Researcher: A tyrosine on one of the target's helices marks this site, along with nearby acidic residues and two strand edges. The target is the HotDog ACOT-type domain of mouse mitochondrial acyl-coenzyme A thioesterase 10, and the design is a 91-residue minibinder.

Target sequence: SYIEVLLPLGTDPELRDKYVTVQNTVRFGRILEDLDSLGVLVCYMHNHNHSTNMSLLSIVTVLVDKIDMCKHSLSPEQDIKFTGHVSWVGNTTMEVKMKMFQLHDDETYWPVLDATFVMVAQDSE

Starting binder: SKAEKERKFLAFLRRLARQLKEEGRVRVTLAEVLKPLENAPGYDAFLKRKKAYERVGERYDNMEDDDPNGYYTIRLGADGKATIRRRRIPQ

Predicted starting complex, target first:
Amino acid sequence: SYIEVLLPLGTDPELRDKYVTVQNTVRFGRILEDLDSLGVLVCYMHNHNHSTNMSLLSIVTVLVDKIDMCKHSLSPEQDIKFTGHVSWVGNTTMEVKMKMFQLHDDETYWPVLDATFVMVAQDSE
Amino acid sequence: SKAEKERKFLAFLRRLARQLKEEGRVRVTLAEVLKPLENAPGYDAFLKRKKAYERVGERYDNMEDDDPNGYYTIRLGADGKATIRRRRIPQ
């Protein structure tokens, strides 16, 4: 499954309050929180078919690996786009490839982050 | 309990996932996903995870990464503790 989420930092000043520090930098930790929740969502979208036992269990992130981030700073005033898709499914594990893009002056989205979220399905006990 | 609150949040995510699949949607707005997540039942069950990501974010922001090579790995522990490591690309 695949999802695409738009985060309009460029046009929503109240949103910037949540994502931007007083030093005018984008909060990486908040970005990670969003990517984590979206990753779980993408896993459940993949497992929507009730015939998979993983769709009935808790899904949690255990590892965020191969975080490749553009060396240019994130702009606090340009729209961000998140994408996520399931890239691997094992017995109790799933890998979700998460990407982040930012809108540039030419009105196209440029990649600024790739990461692989490793999720495990577990008994909630 | 925290476990019950987390279970409610994950149930919310399962319902949202089902709705998106049934609607055939792959593109969503912040209001459909991220904002409802903040108000979802059991969202406070992610407090440990949220604090872990906040600490990792602060470590990342304070890192002196003059080295353009490599990538980062974040490991999330059982009690919501998290570590971040920079790894060099082997070449």
């Amino acid at each position: 499954s695949y999802i695409e989420v738009l985060l309009p930092l460029g046009t929503d000043p109240e949103l910037r309050d949540k994502y931007v520090t007083v030093q005018n930098t984008v909060r990486f930790g908040r970005i990670l929180e969003d990517l984590d929740s979206l990753g779980v969502l993408v896993c459940y979208m993949h497992n929507h078919n009730h015939s998979t036992n993983m769709s009935l269990l808790s899904i949690v992130t255990v590892l965020v690996d191969k975080i490749d981030m553009c060396k240019h700073s994130l702009s606090p005033e340009q729209d961000i786009k998140f994408t996520g898709h399931v890239s691997w499914v094992g017995n109790t594990t799933m890998e979700v490839k998460m990407k982040m893009f930012q809108l540039h002056d030419d009105e196209t989205y440029w990649p600024v982050l790739d990461a692989t979220f490793v999720m495990v399905a577990q008994d909630s006990e | 309990s925290k476990a019950e609150k987390e279970r409610k949040f994950l149930a919310f995510l399962r319902r949202l996932a089902r709705q998106l699949k049934e609607e055939g949607r792959v593109r969503v707005t912040l209001a459909e996903v991220l904002k409802p997540l903040e108000n979802a039942p059991g969202y406070d069950a992610f407090l440990k995870r949220k604090k872990a990501y906040e600490r990792v974010g602060e470590r990342y922001d304070n890192m002196e990464d003059d080295d353009p090579n490599g990538y980062y790995t974040i490991r999330l522990g059982a009690d919501g503790k998290a570590t971040i490591r920079r790894r060099r690309i082997p070449q």

How do they fit together?

Modeller: The binder's first helix lies across target Tyr44 and Met45, its second reaches Leu7 and Leu41, and its third faces Leu32, Glu33 and Asp36. Its first strand pairs with target Glu4, and its second with the stretch from Val62 to Ile67. Every structure and outcome here is a prediction, with no affinity measurement behind it. Each round alters the template, meaning the best design so far.

Researcher: What happens with binder Lys21 to Arg and Leu76 to Ile?

Modeller: Predicted binding is reduced, so the starting design remains the template. In the first helix, Arg21 gains a hydrogen bond to the target's Met45 backbone but gives up lysine's contacts with Ser1 and His48. Ile76 keeps leucine's partners on the second strand. That may point to position 21, though the swaps aren't separated.

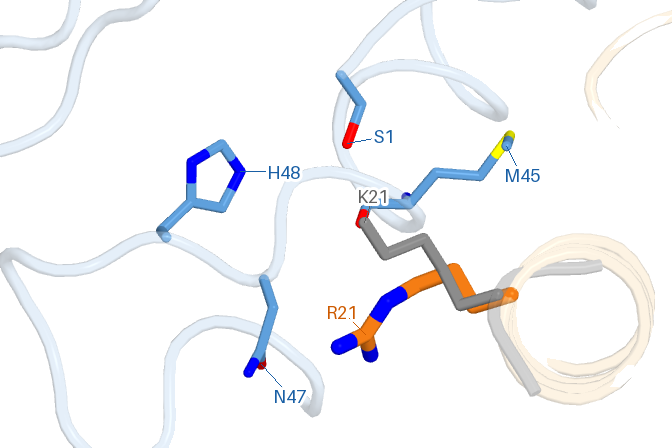
Lys21 to Arg near target Ser1, Met45 and His48, with the old side chain gray, the new one orange and target residues blue. Throughout, dashed lines are the polar contacts of just the one model drawn; only those that persist from model to model count as bonds in the text.

Researcher: And Leu76 to Gln alone?

Modeller: Predicted binding is probably reduced, and the swap is dropped. Gln76 keeps the backbone hydrogen bond to target Val62 but loses leucine's packing against Thr61 and Val62. A polar amide may suit that surface less than a hydrocarbon does.

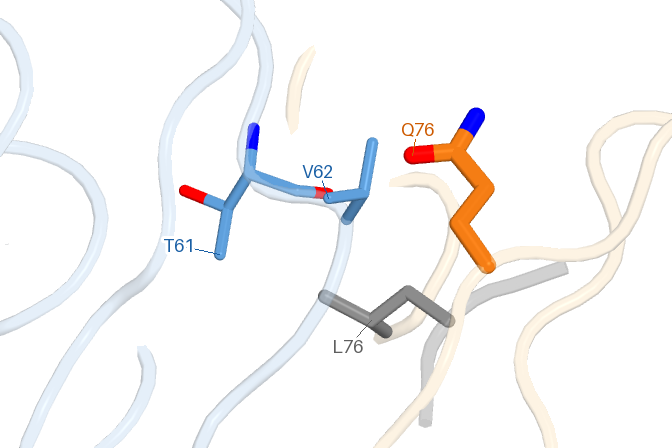
Leu76 to Gln beside target Thr61 and Val62.

Researcher: What about Val26 to Ile, Leu30 to Met and Leu76 to Ile together?

Modeller: Predicted binding is greatly improved, and all three enter the template. In the second helix, Leu30 touched target Leu7 and Leu15. The longer, flexible methionine fits among Val5, Leu7, Asp34 and Phe82, and its backbone bonds to Leu6. Ile26 keeps valine's contacts on the first strand, while Ile76 moves its pairing from target Val62 to Val64. This round can't assign credit to any one swap.

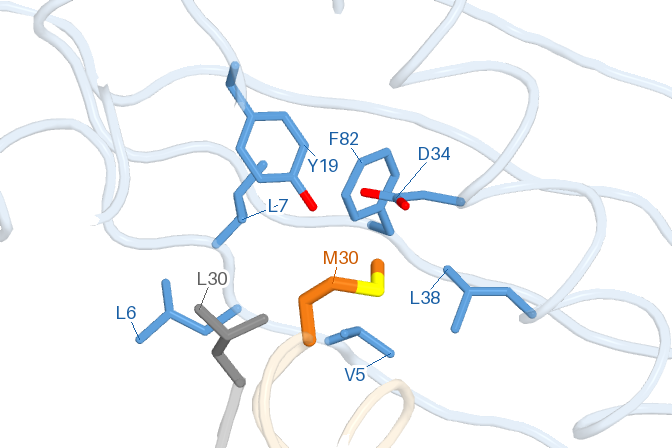
Leu30 to Met among target Val5, Leu7, Asp34 and Phe82.

Researcher: How do Lys21 to Arg, Tyr60 to Ile and Asp61 to Asn fare?

Modeller: They leave predicted binding essentially unchanged, and the template stands. Arg21 loses target Ser1 but hydrogen-bonds to His48 and the backbones of Tyr44 and Met45. In the third helix, Ile60 keeps target Phe28 and loses Met69, while Asn61 adds bonds to target Thr25 and Val26. The extra polar contacts bring no evident net gain.

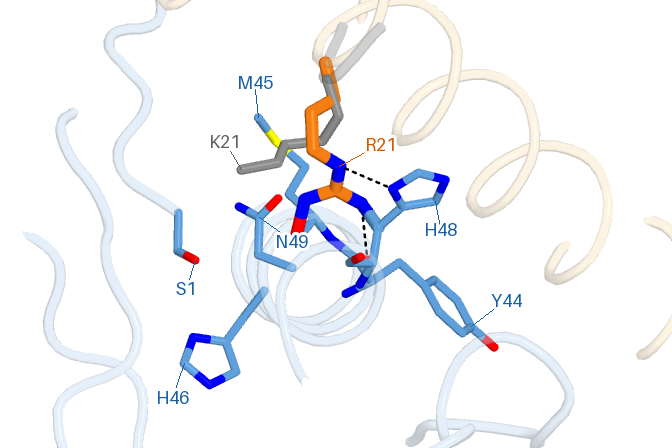
Lys21 to Arg near target Tyr44, Met45, His48 and Asn49.

Researcher: What follows from Leu20 to Phe with Tyr53 to Leu?

Modeller: Predicted binding is improved, so both are carried forward. The direct contacts don't explain it: Phe20 has no steady partner where leucine touched target Met45, and Leu53 keeps tyrosine's packing but loses its hydrogen bond to Asp36. The pose shifts, however, bringing binder Phe9 against target Tyr44 and binder Phe12 against Leu41. A reseated first helix may be the reason.

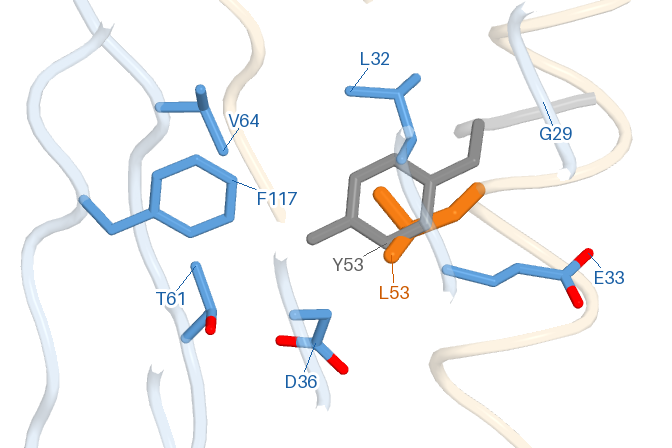
Tyr53 to Leu beside target Leu32, Glu33 and Asp36.

Researcher: And the charge reversal Glu6 to Arg?

Modeller: Predicted binding is about the same, so Glu6 stays. Both side chains touch target Leu56 from early in the first helix, and arginine also reaches Ser55. Neither forms a salt bridge, which may be why charge matters little here.

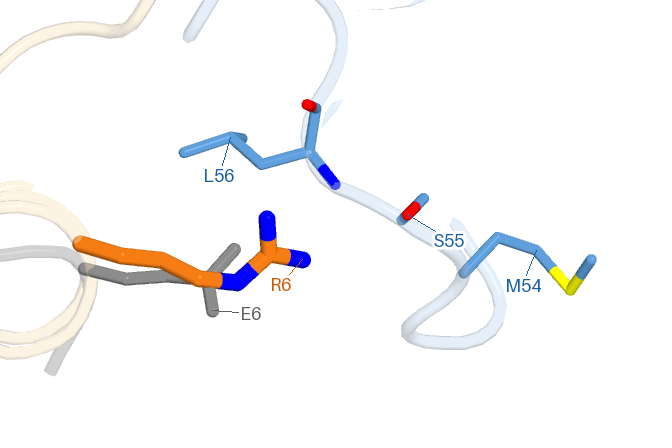
Glu6 to Arg beside target Ser55 and Leu56.

Researcher: What do Arg27 to Asn and Leu53 to Gln do?

Modeller: They probably reduce predicted binding, and neither is kept. The short, neutral Asn27 loses the first strand's salt bridge to target Glu4. Gln53 still lies against Leu32 and Glu33, and trades packing with Asp36 for a hydrogen bond. Either swap could be responsible.

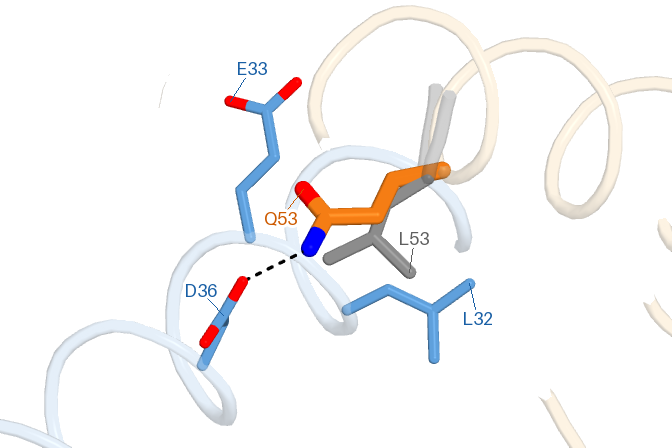
Leu53 to Gln facing target Leu32, Glu33 and Asp36.

Researcher: How about Phe46 to Thr, in the third helix?

Modeller: There is no clear change in predicted binding, and Phe46 remains. Its ring covered target Asp36, Ser37 and Val40, whereas threonine hydrogen-bonds to the Ile59 backbone. The new bond may offset the lost packing.

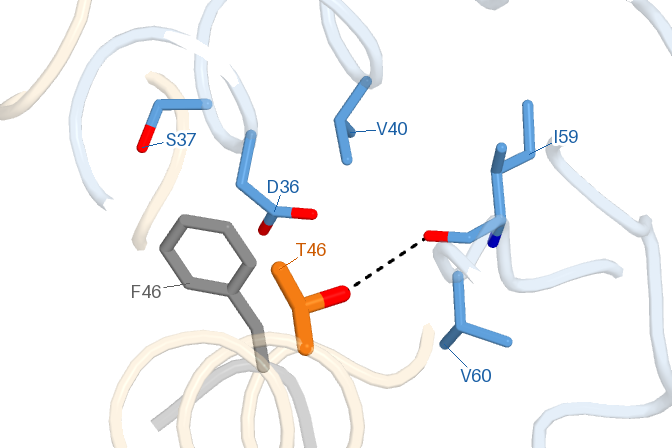
Phe46 to Thr near target Asp36, Ser37, Val40 and Ile59.

Researcher: What does Leu53 to Tyr give?

Modeller: Improved predicted binding, so tyrosine returns to the template. It covers target Leu32, Glu33 and Asp36 as leucine did, and adds a hydrogen bond to Asp36. Combining a broad ring with a hydroxyl donor plausibly suits this partly greasy, partly acidic patch. The result also suggests that Phe20 drove the gain when it arrived with Leu53.

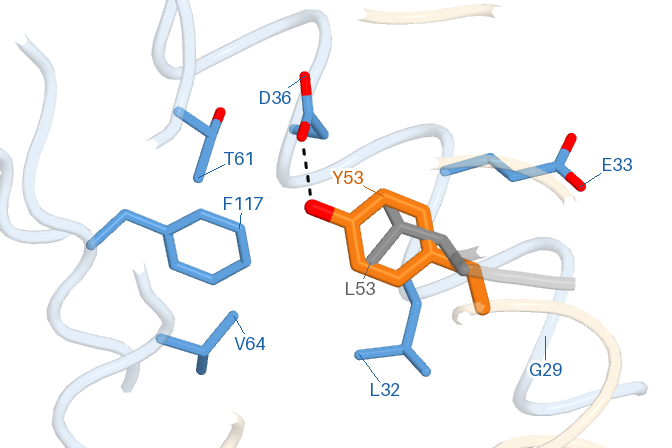
Leu53 to Tyr beside target Leu32, Glu33 and Asp36.

Researcher: And Leu37 to Ile with Tyr60 to Glu?

Modeller: Predicted binding is reduced, and the template holds. In the second helix, Ile37 touches target Val40 and Leu41 instead of Ser37. Glu60 stays against Phe28 and Met69 and forms a salt bridge with Lys71. A charge beside those nonpolar residues may cost more than the bridge returns, but Ile37 could also contribute.

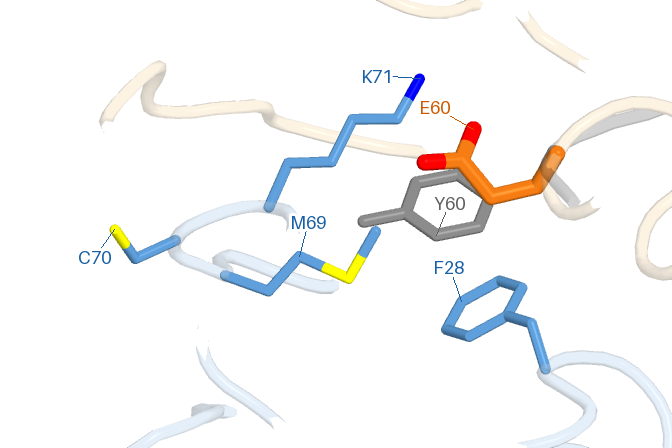
Tyr60 to Glu near target Phe28, Met69 and Lys71.

Researcher: What happens with Gly77 to Met, on the second strand?

Modeller: Predicted binding is effectively unchanged, so glycine stays. It only grazed target Val62 and Leu63. Methionine rests against Leu63, but that added contact appears to count for little.

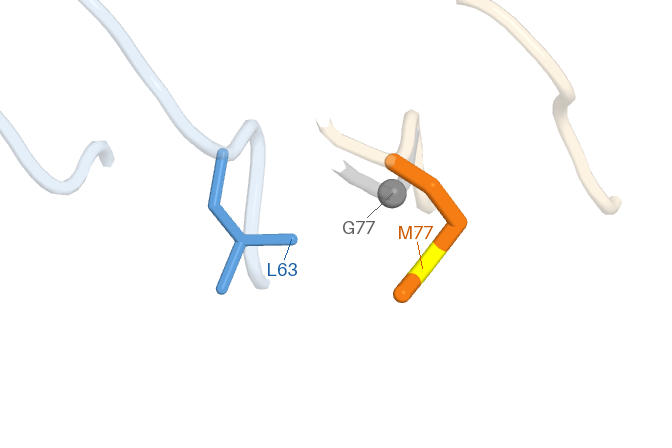
Gly77 to Met beside target Leu63.

Researcher: And Ile26 to Val?

Modeller: Predicted binding is greatly reduced, so Ile26 is retained. Valine keeps the backbone bond to target Glu4 but touches Tyr2 instead of Ile3. The pose shifts, with binder Phe9 leaving target Tyr44 and binder Leu13 leaving Met45 and His48. In this template, isoleucine's one extra carbon seems to help seat the first helix.

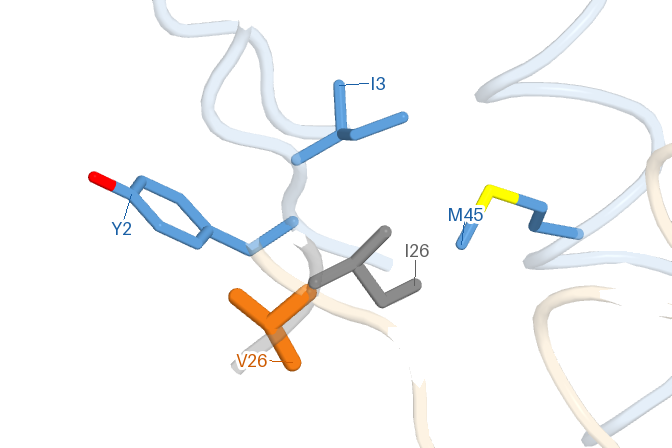
Ile26 to Val near target Tyr2, Ile3 and Met45.

Researcher: How does Gly77 to Phe compare with the template?

Modeller: It leaves predicted binding about level and isn't adopted. Despite its size, phenylalanine makes only glancing contact with target Val62 and Leu63, as glycine did. There seems to be little here for a side chain to fill.

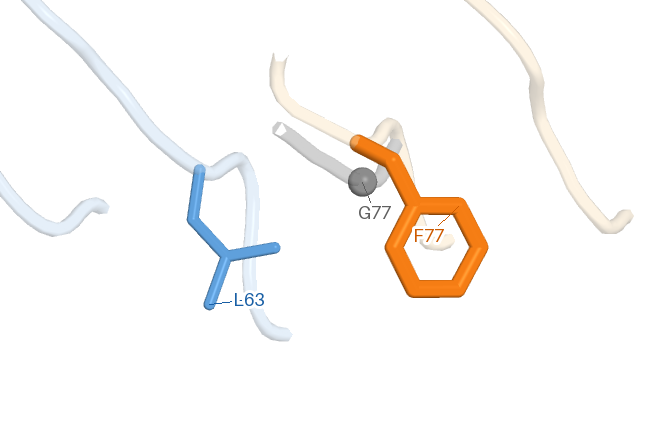
Gly77 to Phe beside target Leu63.

Researcher: What about Phe9 to Val, Leu13 to Met and Tyr60 to Ile?

Modeller: Together they leave predicted binding roughly unchanged, and none is kept. Val9 loses the ring's contact with target Tyr44. Met13 holds Tyr44 but exchanges Met45 and His48 for Ser37, Val40 and Leu41, while Ile60 keeps Phe28 and Lys71 without Met69. The new packing may compensate for the losses.

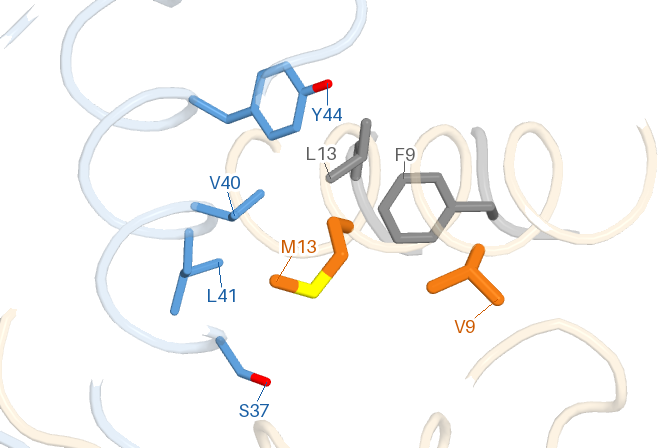
Leu13 to Met and Phe9 to Val near target Ser37, Val40, Leu41 and Tyr44, with the old binder laid onto the new pose.

Researcher: And Arg27 to Asn, Tyr71 to Val and Thr73 to Met?

Modeller: Predicted binding is sharply reduced, so the template stays. Asn27 again loses the salt bridge to target Glu4. In the binder's loop, Val71 touches Asp68 instead of Cys70. On the second strand, Met73 gives up threonine's hydrogen bond to target Asp68 and its contact with Lys66. Loosening both strands at once may explain the drop, though the first helix also loses contacts.

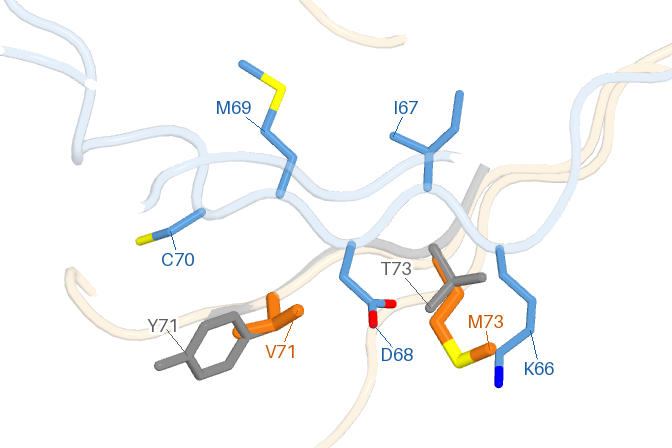
Tyr71 to Val and Thr73 to Met along target Lys66 through Cys70.

Researcher: What comes of the loop swaps Pro41 to Val and Tyr71 to Val?

Modeller: Predicted binding is much the same, and neither is carried forward. Proline touched target Tyr44, Leu56, Leu57 and Ser58, of which valine keeps only Ser58. Val71 leaves Cys70 and just brushes Met69. These contacts look dispensable, which makes positions 27 and 73 likelier causes of the previous round's drop.

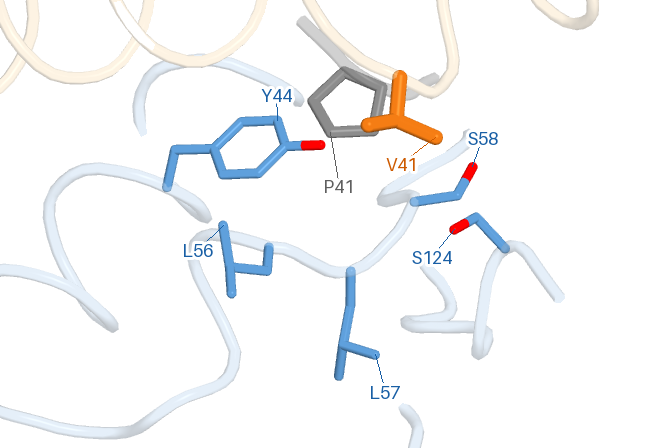
Pro41 to Val near target Tyr44, Leu56, Leu57 and Ser58.

Researcher: How do Ile26 to Met and Asp61 to Tyr fare?

Modeller: Predicted binding is greatly reduced, and both are dropped. Like valine, Met26 touches target Tyr2 instead of Ile3, and the pose shifts with the same losses at binder Phe9 and Leu13. Tyr61 lies against target Phe28 and Lys71, bonding to the backbone of Val26 instead of Phe28. The resemblance implicates position 26, without clearing Tyr61.

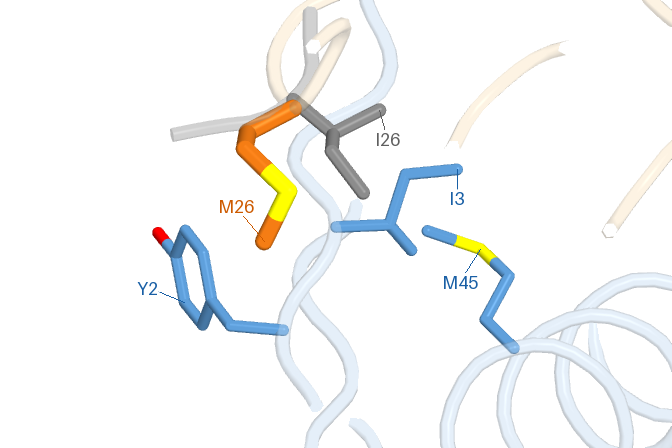
Ile26 to Met near target Tyr2, Ile3 and Met45.

Researcher: And Leu13 to Met alone?

Modeller: Predicted binding is essentially unchanged, so leucine stays. Methionine keeps target Tyr44 and Met45 but loses His48, suggesting that either nonpolar chain covers this helix face adequately.

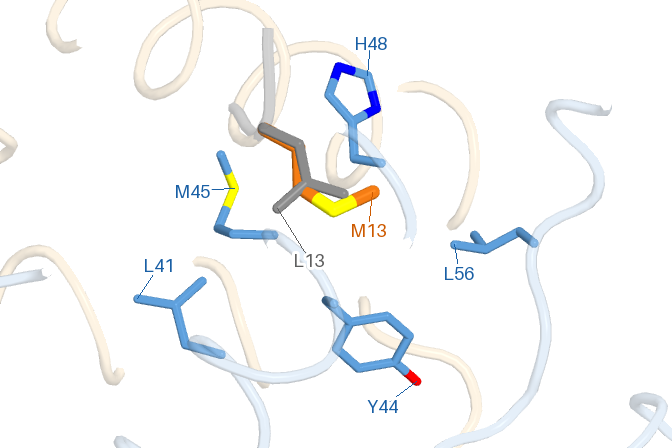
Leu13 to Met beside target Tyr44, Met45 and His48.

Researcher: Which design is best overall?

Modeller: The template from the Leu53 to Tyr round, whose predicted binding is greatly improved over the start. It carries Leu20 to Phe, Val26 to Ile, Leu30 to Met and Leu76 to Ile, and its interface is modelled with confidence.

Final binder: SKAEKERKFLAFLRRLARQFKEEGRIRVTMAEVLKPLENAPGYDAFLKRKKAYERVGERYDNMEDDDPNGYYTIRIGADGKATIRRRRIPQ

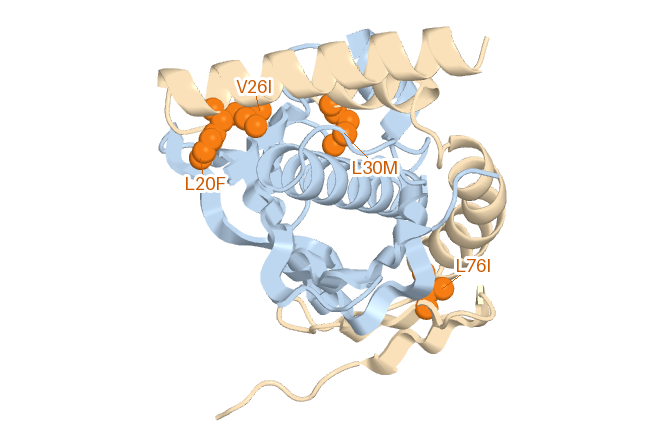
The whole final complex, with the target pale blue, the binder pale orange and side chains that differ from the start as orange spheres.

Researcher: So what does this target want from a binder?

Modeller: The predictions favor backbone pairing at both strand edges, with well-fitted side chains between them. The clearest preferences are isoleucine at binder position 26, against target Ile3, and tyrosine at 53, covering Leu32 and bonding to Asp36. Phe20 appears to help indirectly. Met30 near target Phe82 and Ile76 against Val64 supply nonpolar packing, though their support comes from a combined swap.

They also favor keeping binder Arg27 for target Glu4 and binder Thr73 for Asp68, again on shared evidence. Avoid valine at 26, and probably methionine there, glutamine at 76 and glutamate at 60, where an uncharged, largely nonpolar side chain seems to suit target Phe28. Binder positions 6, 13, 41, 46 and 77 tolerate the swaps tried, but offer no predicted gain from them.